The target is a DUF1508 domain-containing protein from Variovorax.

Target sequence: MPKSKTDPTPRSAMRFVVFMDINRRWYWELRSEDDQVVAKCQMGFADKAQALESINRVRTSAPKSLIFDPIGTLVDRT

Starting antibody Fv, numbered sequentially along each chain: VH: DVQLKQSGSSLVQPSQSLSVTCTVSGFSLTSYNVHWVRQSPGKGLEWLGVIWYDGGTMYNAAFISRLSITKDNSKSQVFFKMNSLQARDTAIYYCARFTSYDYHKEGLDYWGQGTSVTVSS VL: DIQVTQTPSSLSASLGGKVTITCKTSQDVSDRVAWYQHKPGKGPRLLIHYASSLAPGIPSRFSGSGSGRDYSFSISNLEPEDIATYYCLQNGRTITFGGGTKLEIK

All structures and outcomes described here, including every statement about binding, come from computation rather than measurement.

The first variant combines heavy-chain p.Glu106Ile with light-chain p.Ser30Asp, and predicted binding is weaker than for the starting design, which remains the reference, or best design so far. Originally, Glu106 hydrogen-bonds to target Tyr27 but lies near the like charge of target Asp21, while Ser30 rests against target Lys40 and bonds to it through its backbone. The variant has no reliable modelled placement, so neither mutation can be singled out.

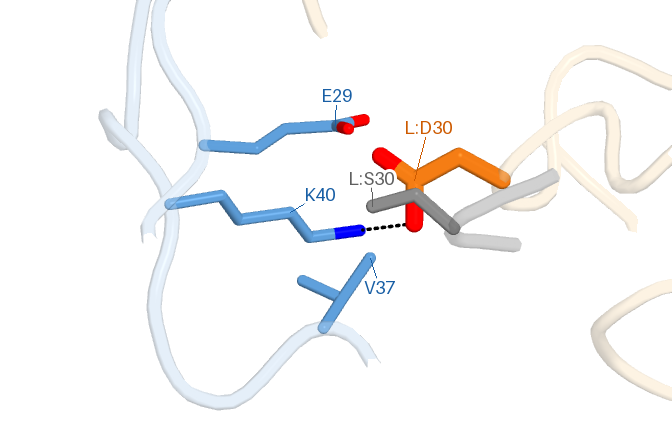
Light-chain p.Ser30Asp is shown with target Glu29, Val37 and Lys40, with the old side chain in gray, the new one in orange and target residues in blue. Throughout, dashed lines are the polar contacts of just the one model drawn; a bond that most other predictions lack is treated as absent in the text.

Heavy-chain p.Val50Thr, in CDR-H2, leaves predicted binding essentially unchanged and is not kept. Valine only grazes target Ile22, and the similarly sized but polar threonine makes no lasting contact. Heavy-chain Asn33 and His35 lose their hydrogen bonds to target Asn23, while heavy-chain Phe98 replaces Met58 against target Ile22, a rearrangement with little apparent net cost.

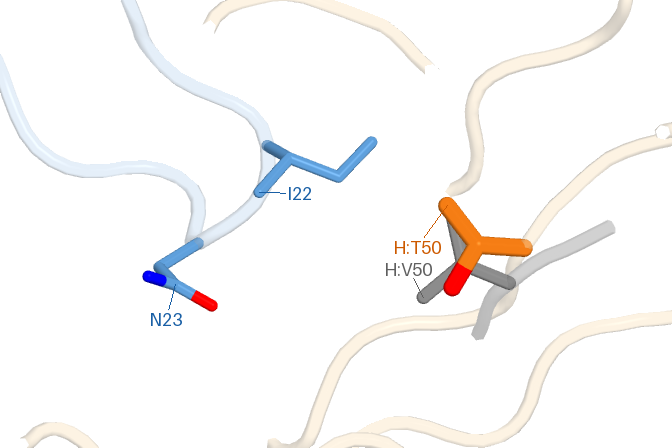
Heavy-chain p.Val50Thr is shown with target Ile22 and Asn23.

Light-chain p.Asp31Trp, in CDR-L1, is disfavored by the calculation. The aspartate makes only marginal contact with target Lys40, and the tryptophan variant cannot be placed with confidence. A bulky, uncharged ring may suit the surroundings of this lysine less well than a small acid does.

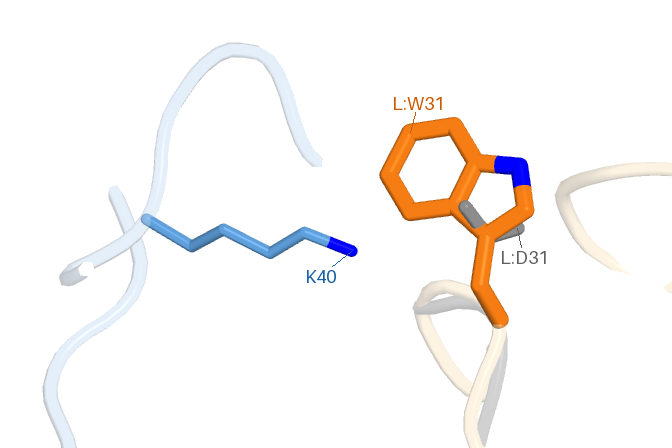
Light-chain p.Asp31Trp is shown near target Lys40, with the variant laid onto the earlier design's pose.

For heavy-chain p.Val50Asn together with light-chain p.Arg32Val, the predicted effect is negative. Val50 hardly reaches target Ile22, whereas Arg32 forms a salt bridge with target Asp21 and lies against target Tyr27. No dependable complex emerges. Valine has neither the charge nor the length of arginine, which suggests a cause, although the asparagine may also contribute.

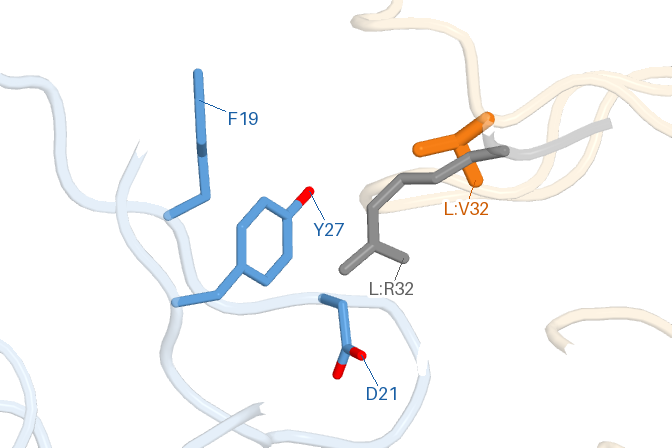
Light-chain p.Arg32Val is shown with target Phe19, Asp21 and Tyr27.

With heavy-chain p.Phe98Met and p.Tyr101Thr, both in CDR-H3, the modelled interaction gets stronger, and this variant becomes the reference. Phe98 packs against target Asn23, whereas the flexible methionine only brushes it and target Ile22. Position 101 has no persistent contact in either form. Heavy-chain Trp52 gains packing with target Met20, and heavy-chain Glu106 takes over from His35 in bonding to target Asn23, while light-chain Ser30 and Arg32 give up some contact. Removing the rings may let the loop settle differently, but the contacts do not clearly explain the gain.

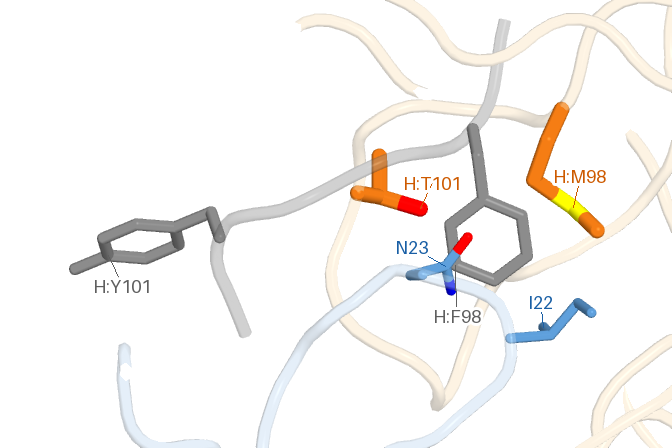
Heavy-chain p.Phe98Met and p.Tyr101Thr are shown with target Ile22 and Asn23.

Pairing heavy-chain p.Asn33His with light-chain p.Thr94Ile is computed to be unfavorable. In this reference, Asn33 of CDR-H1 is only loosely in touch with target Asn23, whereas histidine packs against that residue and hydrogen-bonds to its backbone. Threonine and isoleucine at position 94 both just skim target Ile22. The contacts look richer and therefore do not account for the result.

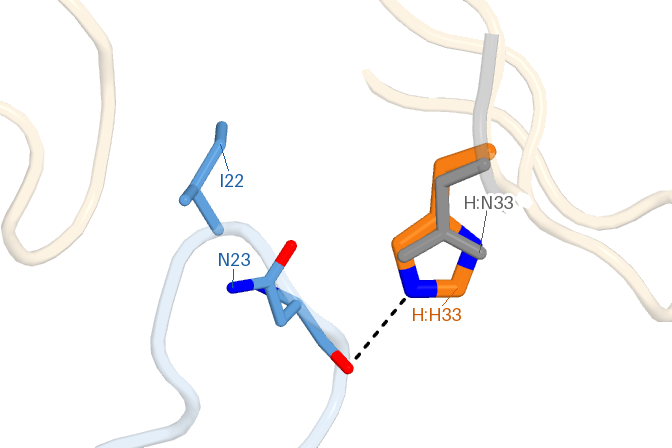
Heavy-chain p.Asn33His is shown with target Ile22 and Asn23.

Light-chain p.Gly92His, in CDR-L3, is favored by the calculation and is carried forward in the new reference. Glycine offers only a main-chain hydrogen bond to the backbone of target Ile22. Histidine preserves it, packs against target Phe19 and hydrogen-bonds to target Glu29. Its ring is both aromatic and polar, which plausibly suits a strand surface presenting a phenyl group near a carboxylate. Light-chain Ser30 also shifts a hydrogen bond from target Lys40 to Glu29, and heavy-chain Tyr103 gains one to the backbone of target Cys41.

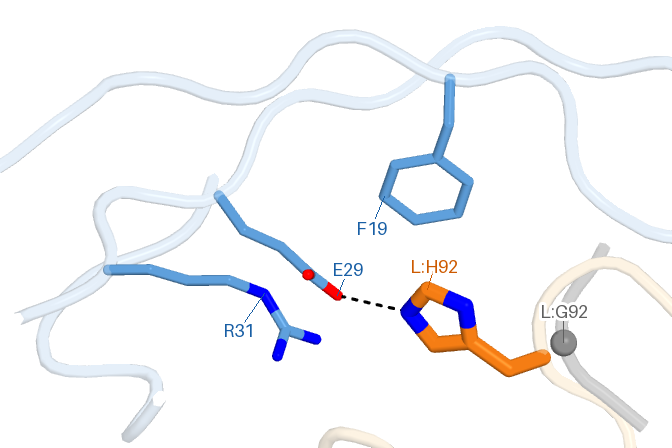
Light-chain p.Gly92His is shown with target Phe19, Glu29 and Arg31.

When heavy-chain p.Asp102Trp accompanies light-chain p.Ser30Asp, predicted binding is much weaker. Asp102 rests on target Met43, while tryptophan spreads across target Arg25, Met43, Gly44 and Phe45 and bonds to Gly44 through the main chain. Asp30 gains a salt bridge with target Lys40, but replaces the serine's hydrogen bond to target Glu29 with an encounter between like charges. Heavy-chain Tyr103 also loses its contacts with target Tyr27 and Cys41. Repulsion or a displaced CDR-H3 could outweigh the added packing.

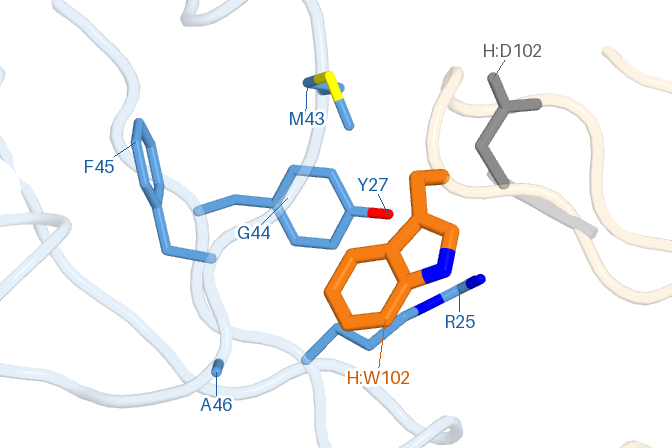
Heavy-chain p.Asp102Trp is shown with target Arg25, Tyr27, Met43, Gly44 and Phe45.

Light-chain p.Arg93Pro is computed to be roughly neutral, and the reference stands. Arginine lightly contacts the target from Phe19 to Ile22. With proline, the main chain hydrogen-bonds to the backbone of target Ile22, and light-chain Asn91 and Thr94 close in on that residue. CDR-H2 meanwhile loses packing with target Met20 and Arg24, perhaps cancelling the gain.

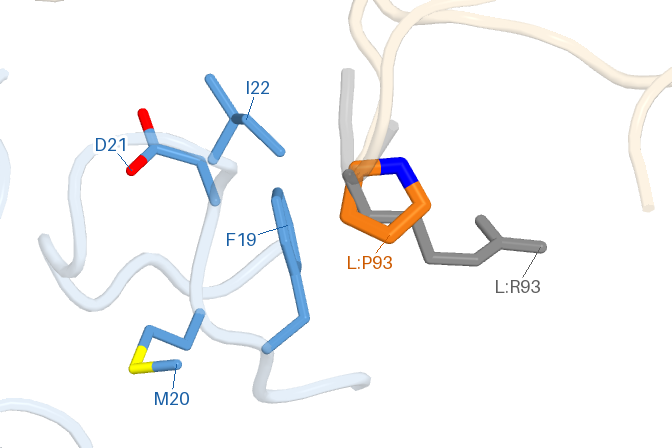
Light-chain p.Arg93Pro is shown with target Phe19, Met20, Asp21 and Ile22.

Heavy-chain p.Asn33Ile combined with light-chain p.Ser30Thr is strongly disfavored by the calculation. In the current reference, Asn33 hydrogen-bonds to target Asn23, and Ser30 bonds to target Glu29 and, through its backbone, to target Lys40. The variant's placement is too uncertain to read contacts from. Isoleucine cannot replace the amide's hydrogen bond, and threonine's extra methyl may crowd its site, but these possibilities cannot be separated.

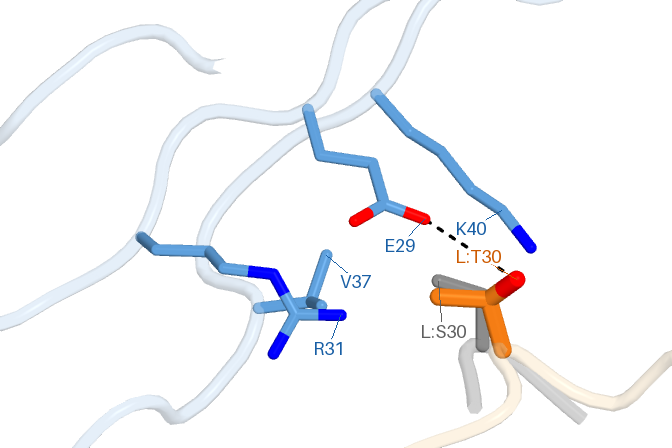
Light-chain p.Ser30Thr is shown with target Glu29, Arg31, Val37 and Lys40.

After heavy-chain p.Tyr103Asp, the modelled interaction is about as strong as before, so the reference is retained. Tyrosine lies against target Tyr27 and bonds to the backbone of target Cys41, whereas aspartate sits against target Met43. Its neighbors appear to compensate: heavy-chain His104 packs against target Tyr27, and the heavy-chain Asp102 backbone bonds to target Tyr27 and Gly44. Some CDR-H2 packing with target Met20 and Arg24 is lost.

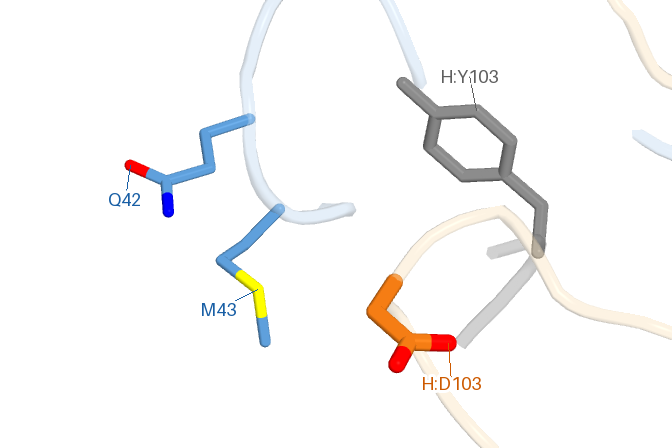
Heavy-chain p.Tyr103Asp is shown with target Gln42 and Met43, with the old binder laid onto the new pose.

The predicted effect of heavy-chain p.Asn33Glu with light-chain p.His92Tyr is strongly negative. Glutamate loses the asparagine's hydrogen bond to target Asn23 and scarcely contacts it. Like histidine, tyrosine engages target Phe19 and Glu29, and it adds a hydrogen bond to target Arg31, but the main-chain bond to target Ile22 disappears. CDR-H2 packing with target Arg24 also lapses. Either longer side chain might disturb the hold on the target's Ile22–Asn23 loop.

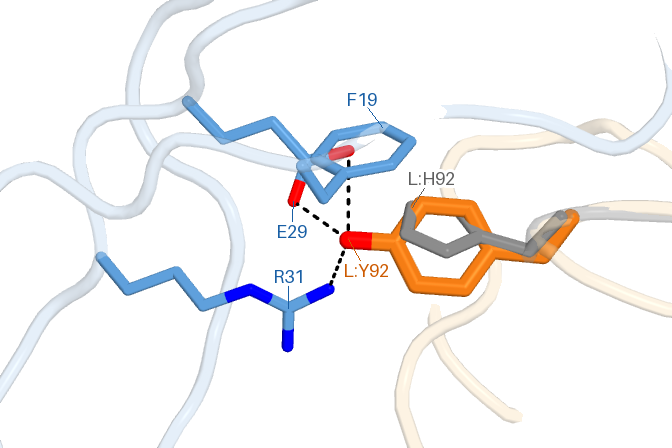
Light-chain p.His92Tyr is shown with target Phe19, Glu29 and Arg31.

The modelled interaction gets weaker with heavy-chain p.Tyr53Trp and light-chain p.Arg32Lys. Either ring at position 53 packs against target Arg24. Lysine keeps the salt bridge to target Asp21, but loses arginine's packing with target Phe19 and Tyr27 and approaches the positive charge of target Arg25. Some CDR-H3 contacts also vanish. Arginine's flat guanidinium group may thus matter beyond its charge, though the tryptophan could share responsibility.

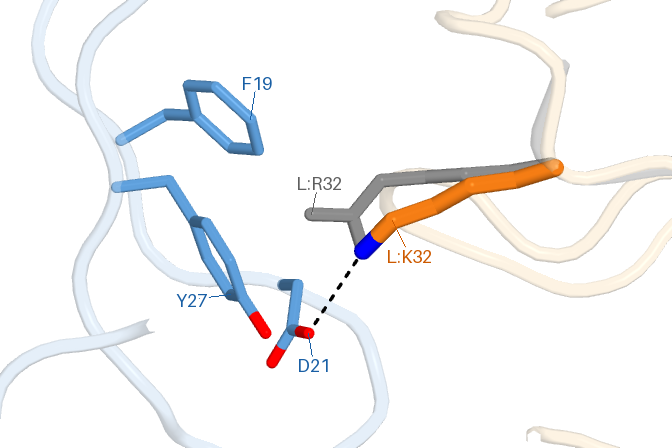
Light-chain p.Arg32Lys is shown with target Phe19, Asp21 and Tyr27.

Light-chain p.Ile95Gln makes no appreciable difference to predicted binding and is not adopted. Both side chains pack against target Ile22, suggesting that glutamine's methylene groups can stand in for a hydrophobic residue. Heavy-chain Asn33, Trp52 and Met98 lose contact with target Asn23, while heavy-chain Thr101 moves against target Asn23 and Arg25.

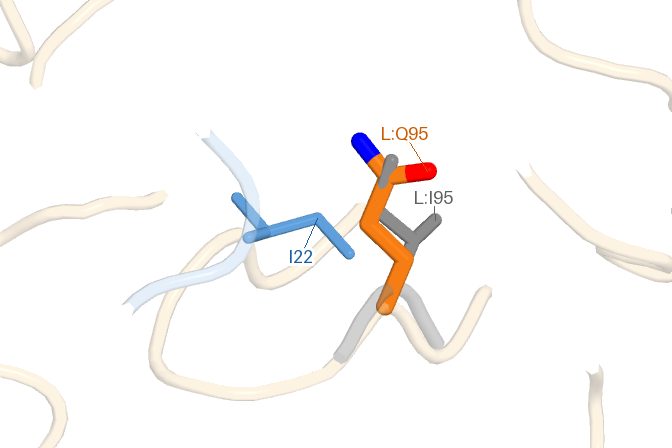
Light-chain p.Ile95Gln is shown with target Ile22.

Heavy-chain p.Asp54Ile, in CDR-H2, is computed to be highly unfavorable. The aspartate lies against target Arg24 and forms a salt bridge with it, and with isoleucine no convincing placement is found. Because this is the only mutation, the result points to Asp54 itself, most plausibly because a hydrocarbon side chain leaves the arginine without its charge partner.

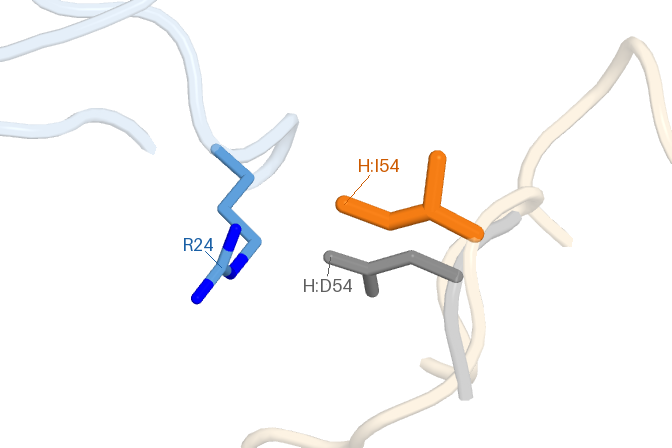
Heavy-chain p.Asp54Ile is shown with target Arg24.

Heavy-chain p.Tyr103Asp together with p.Glu106Ile gives stronger predicted binding, and both mutations enter the reference. Asp103 again exchanges the tyrosine's contacts with target Tyr27 and Cys41 for packing against target Met43. Glu106 hydrogen-bonds to target Asn23 but sits near the like charge of target Asp21, whereas isoleucine packs against Asn23 without that repulsion. Heavy-chain Asp102 gains a salt bridge with target Arg25, and the heavy-chain Thr99 backbone bonds to target Asn23, although heavy-chain Trp52 and Met98 lose some packing. Since p.Tyr103Asp alone is neutral, Ile106 appears to supply the advantage in this setting. Its earlier pairing with light-chain p.Ser30Asp, in a different background, is disfavored, so the benefit may depend on context.

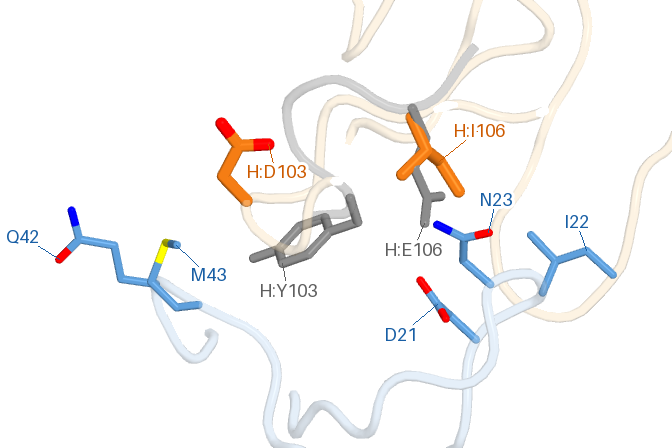
Heavy-chain p.Tyr103Asp and p.Glu106Ile are shown with target Asp21, Ile22, Asn23, Gln42 and Met43, with the old binder laid onto the new pose.

This variant is the best overall, carrying heavy-chain p.Phe98Met, p.Tyr101Thr, p.Tyr103Asp and p.Glu106Ile and light-chain p.Gly92His. Its predicted binding is far stronger than that of the starting design, although the modelled interface is only moderately certain.

Final sequence: VH: DVQLKQSGSSLVQPSQSLSVTCTVSGFSLTSYNVHWVRQSPGKGLEWLGVIWYDGGTMYNAAFISRLSITKDNSKSQVFFKMNSLQARDTAIYYCARMTSTDDHKIGLDYWGQGTSVTVSS VL: DIQVTQTPSSLSASLGGKVTITCKTSQDVSDRVAWYQHKPGKGPRLLIHYASSLAPGIPSRFSGSGSGRDYSFSISNLEPEDIATYYCLQNHRTITFGGGTKLEIK

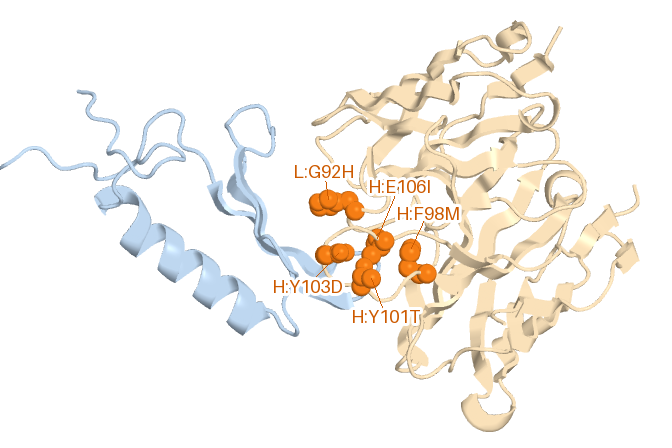
The whole final complex is shown with the target in pale blue, the binder in pale orange and the side chains that differ from the start as orange spheres.

The predictions favor a binder that encloses the target's Ile22–Asn23 loop and complements the charges on the flanking strands. Target Ile22 is packed by heavy-chain His35 and Trp47 and light-chain position 95, where isoleucine or glutamine serves, and its backbone bonds to heavy-chain Trp52 and light-chain His92. Target Asn23 is met by an amide at heavy-chain 33 and, alongside heavy-chain Asp103, a nonpolar side chain at heavy-chain 106. The clearest single-mutation evidence supports an acid at heavy-chain 54 for target Arg24, a small acid at light-chain 31 for target Lys40, and histidine at light-chain 92 for target Phe19 and Glu29. Paired mutations suggest, less firmly, keeping heavy-chain Asn33 and Asp102, light-chain Ser30, and light-chain Arg32 against target Asp21 and Tyr27. The calculations discourage replacing the acids that face target Arg24 and Lys40 with hydrophobic groups, placing acids beside target Asp21 or Glu29, and adding bulk merely to gain contact.